Student: The target is the bacterial bleomycin resistance protein: MSLPKQRVIPALRITDDAVSKAYYVEKLGFSVEWEHRFEPHFPVFMSIHRDGMQIYLTQHKGDCEPGGLVHFVVEDVAALYEELQERGAFVCEAPNDELGFLCMTVQDPDGNKLRFMEPSPNHLSGN

The starting binder is an antibody Fv: VH: QVQLVESGGGVVQPGRSLRLSCAASGFTLGNSRMHWVRQAPGKGLEWVAVITAVKNYTYSVDSVKGRFTISRDNSKNTLFLQMNSLRAEDTAVYYCAKFWQNIEENTPESVWGQGTTVTVSS VL: QSVLTQPPSVSAAPGQKVTISCSGSSSNIGIYIVSWYQQLPGTAPKLLIYDHTKLASGIPDRFSGSKSGTSTTLGITGLQTGDEADYYCGTFDDSSKLRVFGGGTKLTVL

Co-folded model of the target and the binder:
Amino acid sequence: MSLPKQRVIPALRITDDAVSKAYYVEKLGFSVEWEHRFEPHFPVFMSIHRDGMQIYLTQHKGDCEPGGLVHFVVEDVAALYEELQERGAFVCEAPNDELGFLCMTVQDPDGNKLRFMEPSPNHLSGN
Amino acid sequence: QVQLVESGGGVVQPGRSLRLSCAASGFTLGNSRMHWVRQAPGKGLEWVAVITAVKNYTYSVDSVKGRFTISRDNSKNTLFLQMNSLRAEDTAVYYCAKFWQNIEENTPESVWGQGTTVTVSS
Amino acid sequence: QSVLTQPPSVSAAPGQKVTISCSGSSSNIGIYIVSWYQQLPGTAPKLLIYDHTKLASGIPDRFSGSKSGTSTTLGITGLQTGDEADYYCGTFDDSSKLRVFGGGTKLTVL
């Protein structure tokens, strides 16, 4: 077994854990891998994932502030856009060609932005 | 004013073809996922086909697959449904529709045309 | 049969309240947003409710929507004779990979 590749797991600040968990699971199709609290009423820290994309969600004030931004490189932004619209996600920026990428932006309940992008060399021609 | 207007319906014999058009105004059709929905006389609504805003992926209900083709011409802001090998069961009012708001263009949450009638009979 | 099940008809007197159910599954209503449409006789459908509970622009708040698991319900209070119409629920369905509508419910105001 080879050693795992090094990677980065970004974290986003959330305020209401039930509201955010419901949004990420139902509207964005993530699954919760694990949740952690030091005590039952303490801030939550959780790992969520889908399709090889992993992020942390944290209620801890010292970790980060609301309004973060995470980029994801995906295989098919168009297909994901269709799925997320059917789930009822808040797509605040519809897919658009920018600087060689097809990109869309989704916003969560705390104003964090998830930006999904794929390379689109054919769109650089301004077709 | 956001509007969809269908045309091209008529009476045709089985096995013949028709091409429906849907002219959009008040928004950019190419930026929206667009649908055809039909309603047979006295029956409920049936989804027929969709063309996506991005990469123009198309999907259709099995009963029309291979016979109907959804397309659009963004320079004319117009959606089309090419209907080949028409059958009696294709008799319906055909609506073009947009189901989702385009926030950047401030469209309504849903837009339907008035419909165009296709009658397939000998 | 329709993937989404609605009662074929409901009726109530003016001023009363009525509910119209729409039953689906974990492959549609359980995952995807549901919309409700009103179709007055001889007209195109009109959106009433989207995202299960949200009123479309210009729709009075006597219309309401709710979701419970794999079912959704349209509520209408203060019934008026102008509410006499067919009502449809609609959503995306993973099993068929298609958007689907319920079979429709005819509302009669007596």

Where do the two meet?

Tutor: Mainly along an acidic helical stretch of the target, from Ala78 to Arg87, and its flanking loops, with Lys27 and Glu118 nearby. Binder residues carry HC or LC for heavy or light chain, numbered sequentially along each; unprefixed residues are the target's. All structures and outcomes here are computed predictions, not laboratory measurements.

Student: What does HC R33E do in CDR-H1?

Tutor: It is predicted to bind far more weakly than the parent, meaning the best design so far. HC Arg33 forms salt bridges with Glu82 and Glu86. Glutamate would replace that attraction with repulsion, which is probably why the variant has no reliable placement on the target.

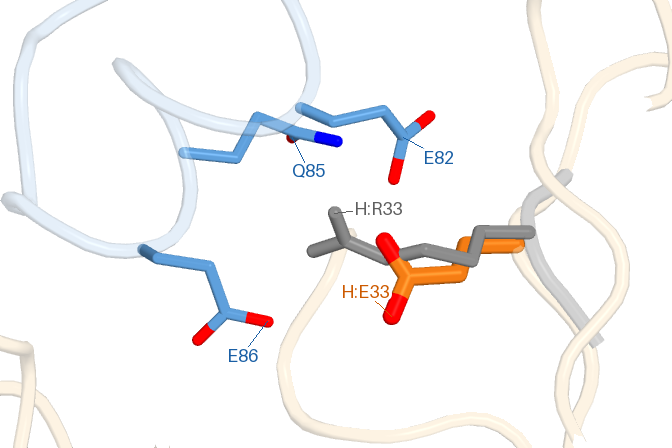
HC R33E overlaid on the parent's pose, with the old side chain gray, the new one orange, and target Glu82, Gln85 and Glu86 blue. The close-ups each come from a single predicted structure, whose polar contacts are dashed; only those that persist from model to model count as bonds in the text.

Student: And LC Y32D, in CDR-L1?

Tutor: Predicted binding is much weaker. The LC Tyr32 ring rests against Glu86 and Arg87. No clear binding mode emerges with aspartate, which likely gives up that packing while bringing negative charge to an acidic helix.

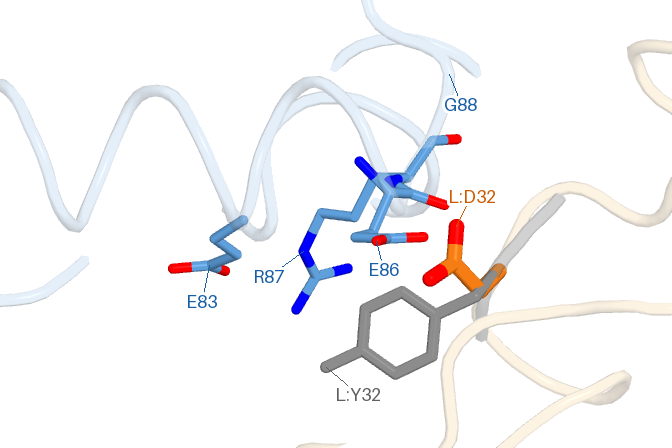
LC Y32D on the parent's pose, beside target Glu83, Glu86, Arg87 and Gly88.

Student: What about LC Y32H at the same position?

Tutor: This too is predicted to bind far more weakly, and its position on the target is uncertain. Histidine is aromatic and usually neutral, so added negative charge cannot be the whole story here. Its smaller, more polar ring may cover Glu86 and Arg87 less well.

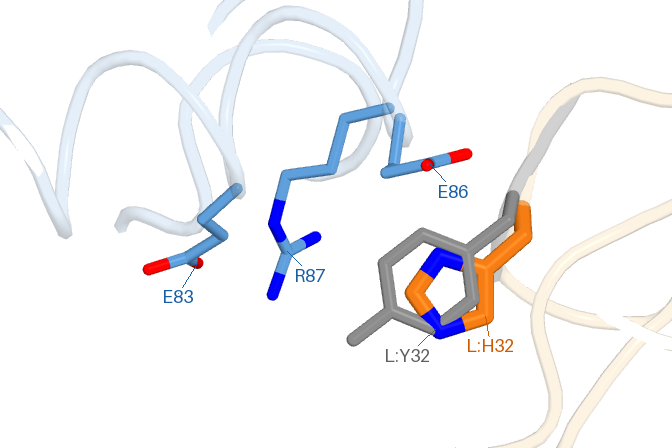
LC Y32H on the parent's pose, beside target Glu83, Glu86 and Arg87.

Student: How does the neighbouring substitution LC I31D fare?

Tutor: Predicted binding is about the same, so the parent stays. LC Ile31 only grazes Glu26 and Arg87, as does the aspartate, suggesting there is little packing to lose. Elsewhere, HC Val54 loses touch with Leu102 at no evident cost.

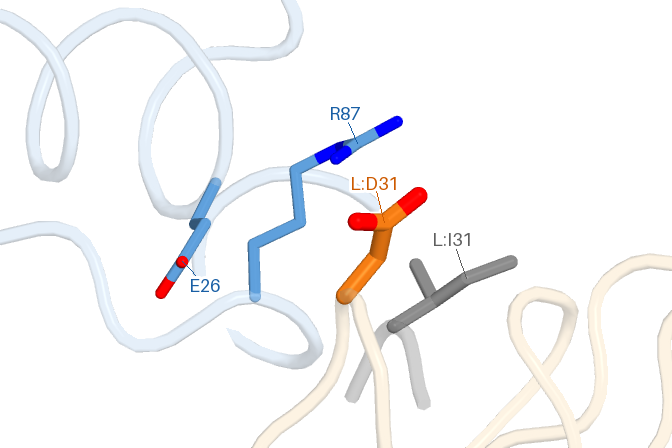
LC I31D with target Glu26 and Arg87.

Student: What happens with HC V54L, in CDR-H2?

Tutor: It is expected to bind about as tightly as the parent, and is not kept. HC Val54 sits against a largely hydrophobic patch of Ala78, Tyr81, Pro95 and Leu102. Leucine retains only Ala78 and Pro95, but HC Arg33 gains packing against Glu86, and the HC Ala53 backbone hydrogen-bonds to Glu82. The gains and losses may cancel.

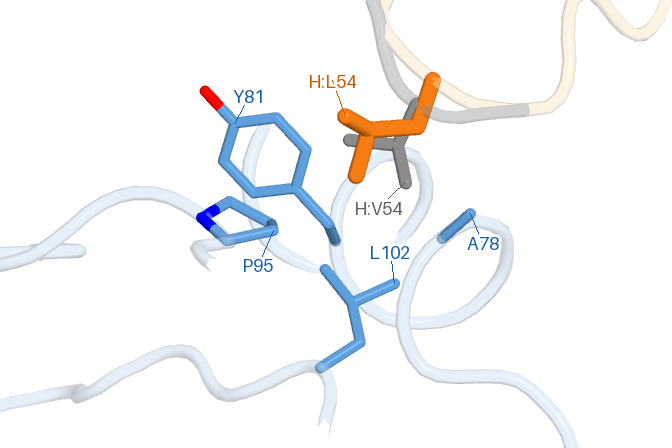
HC V54L with target Ala78, Tyr81, Pro95 and Leu102.

Student: And LC F92N, in CDR-L3?

Tutor: The prediction is much weaker binding, with no well-defined complex. LC Phe92 lies against Glu86, the glutamate that pairs with HC Arg33 and LC Arg99. A small, polar asparagine presumably cannot supply the ring's broad surface beside those salt bridges.

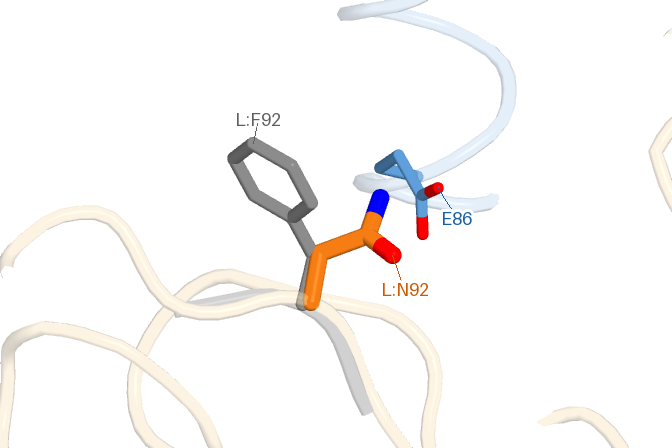
LC F92N on the parent's pose, beside target Glu86.

Student: What does LC D51L do in CDR-L2?

Tutor: That variant is predicted to bind far more weakly and cannot be placed with confidence. LC Asp51 makes a salt bridge with Lys27, a positive spot in a mostly acidic site. Leucine is similar in size but uncharged, so it probably leaves that lysine without a partner.

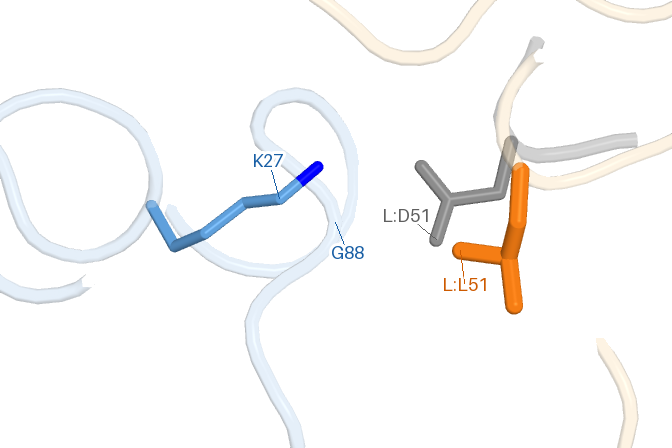
LC D51L on the parent's pose, beside target Lys27 and Gly88.

Student: How about LC I33W, in CDR-L1?

Tutor: Modelled binding weakens sharply. LC Ile33 shares a backbone-to-backbone hydrogen bond with Glu86 and nestles against Arg87 and Gly88. With the main chains so close, tryptophan may simply be too bulky, though there is no dependable structure to confirm it.

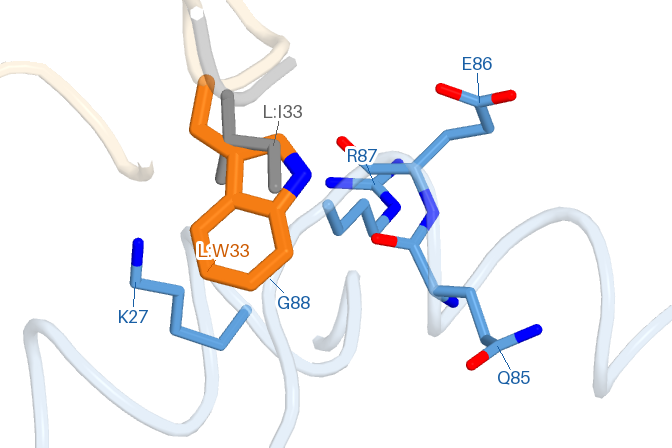
LC I33W on the parent's pose, beside target Lys27 and Gln85 through Gly88.

Student: What comes of HC W100H, in CDR-H3?

Tutor: It is predicted to bind more tightly and becomes the parent. HC Trp100 leans on Gln85 and Glu86, whereas histidine makes no lasting contact with the target. However, HC Asn102 now packs against Gly88 and hydrogen-bonds to its backbone. The smaller residue may let the loop settle closer, outweighing lost packing here, between HC Arg33 and Glu82, and between HC Val54 and Leu102.

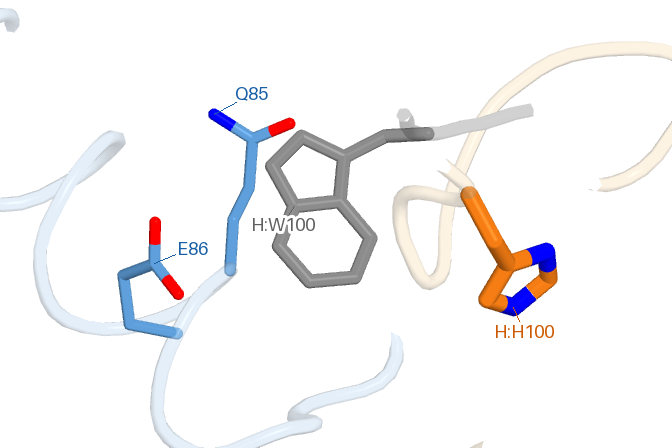
HC W100H with target Gln85 and Glu86.

Student: On that parent, what does HC K55H do in CDR-H2?

Tutor: Much weaker binding is predicted, and no convincing arrangement emerges. In this parent, HC Lys55 forms salt bridges with Asp76 and Glu118 while lying against Ala78. Histidine is shorter and mostly uncharged, so it likely cannot sustain those bridges.

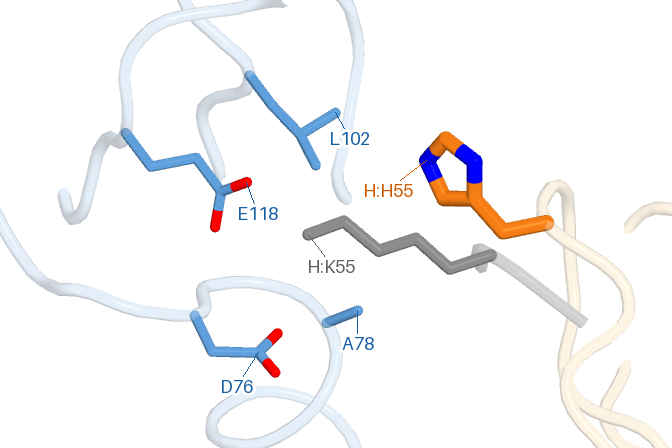
HC K55H on the parent's pose, beside target Asp76, Ala78, Leu102 and Glu118.

Student: And HC I103Y, in CDR-H3?

Tutor: Predicted binding is essentially unchanged, and isoleucine stays. HC Ile103 touches Tyr81 and Val91 in the current parent, while tyrosine finds no consistent partner. That packing therefore seems to contribute little.

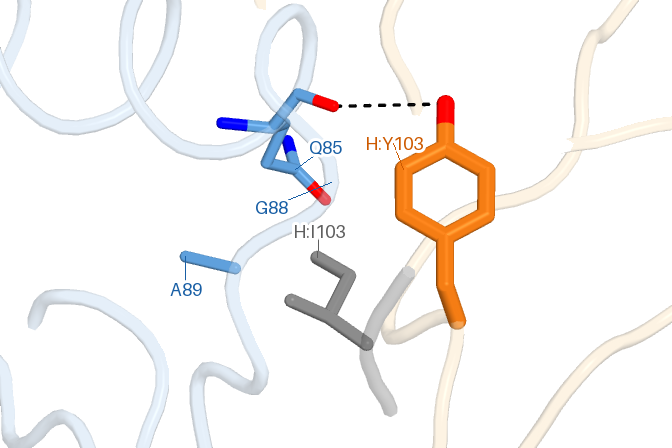
HC I103Y, with the parent overlaid on the variant's pose, near target Gln85, Gly88 and Ala89.

Student: How does LC Y32V fare in CDR-L1?

Tutor: It is predicted to bind far more weakly, without a trustworthy pose. Valine is hydrophobic but probably too short to lie across Glu86 and Arg87 as tyrosine does. Together with aspartate and histidine, it suggests that this position depends on tyrosine's large ring, and perhaps its hydroxyl.

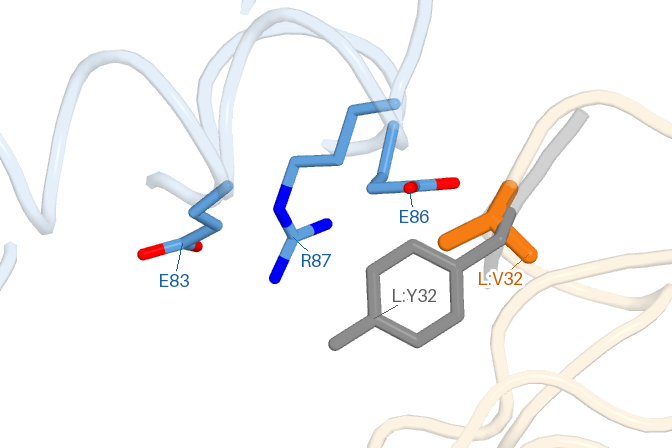
LC Y32V with target Glu83, Glu86 and Arg87.

Student: What about HC K55R, in CDR-H2?

Tutor: Expected binding is level with the parent, so lysine remains. Arginine keeps the Ala78 packing and the Glu118 salt bridge, although the Asp76 bridge goes and HC Asn102 no longer packs against Gly88. Set beside histidine, this implies that a long, positive side chain is what matters.

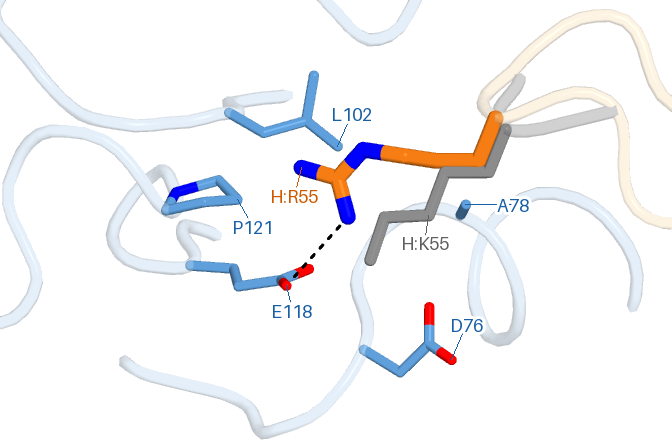
HC K55R with target Asp76, Ala78, Leu102, Glu118 and Pro121.

Student: What happens with LC I31K, in CDR-L1?

Tutor: Tighter binding is predicted, and the substitution joins HC W100H in the parent. LC Ile31 lies against Arg87 by this stage, and lysine puts a positive charge near that same arginine, which would ordinarily be unfavorable. The contacts do not explain the gain.

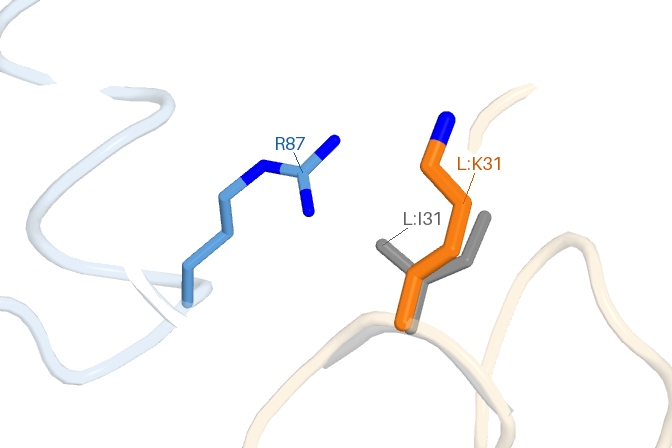
LC I31K with target Arg87.

Student: And HC Y57R, in CDR-H2?

Tutor: This variant is predicted to bind more tightly and is carried forward. HC Tyr57 hydrogen-bonds to Asp76 and rests against it and Ala78. Arginine exchanges those contacts for a salt bridge with Asp76, and a full positive charge plausibly suits that carboxylate better than a hydroxyl does.

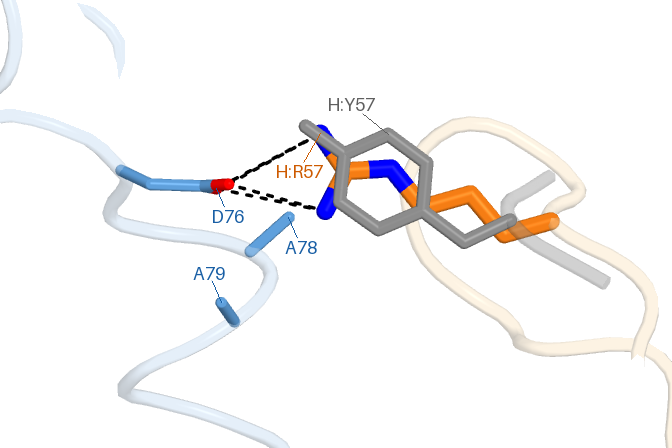
HC Y57R with target Asp76, Ala78 and Ala79.

Student: Which design comes out best overall?

Tutor: The one carrying HC W100H + LC I31K + HC Y57R: VH: QVQLVESGGGVVQPGRSLRLSCAASGFTLGNSRMHWVRQAPGKGLEWVAVITAVKNRTYSVDSVKGRFTISRDNSKNTLFLQMNSLRAEDTAVYYCAKFHQNIEENTPESVWGQGTTVTVSS VL: QSVLTQPPSVSAAPGQKVTISCSGSSSNIGKYIVSWYQQLPGTAPKLLIYDHTKLASGIPDRFSGSKSGTSTTLGITGLQTGDEADYYCGTFDDSSKLRVFGGGTKLTVL

It is predicted to bind far more tightly than the starting antibody, with moderate confidence in the modelled interface.

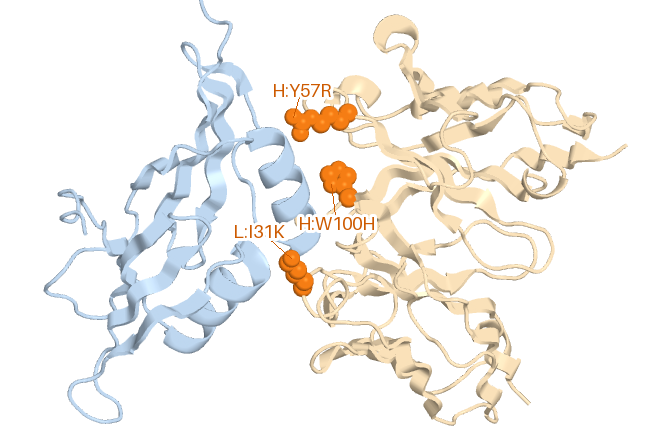
The whole final complex, with the target pale blue, the binder pale orange, and the side chains changed by HC W100H + LC I31K + HC Y57R as orange spheres.

Student: So what does this target want from a binder?

Tutor: The predictions favor long, positive side chains facing its carboxylates: HC Arg33 at Glu82 and Glu86, lysine or arginine at HC position 55 for Glu118, and HC Arg57 at Asp76. LC Arg99 also pairs with Glu86, though no variant tests it. Opposite Lys27 the preference reverses, and the acidic LC Asp51 is favored.

Around Glu86 through Gly88, they favor close packing by the aromatic LC Tyr32 and LC Phe92 and the aliphatic LC Ile33. Histidine does better than tryptophan at HC position 100, possibly by helping HC Asn102 reach the target's backbone, and lysine is preferred at LC position 31 for unclear reasons. HC positions 54 and 103 tolerate the larger residues tried, without benefit.

The changes to avoid, on these predictions, are reversing the charge of HC Arg33, removing that of HC Lys55 or LC Asp51, replacing LC Tyr32 or LC Phe92 with smaller residues, and putting a bulky ring in place of LC Ile33.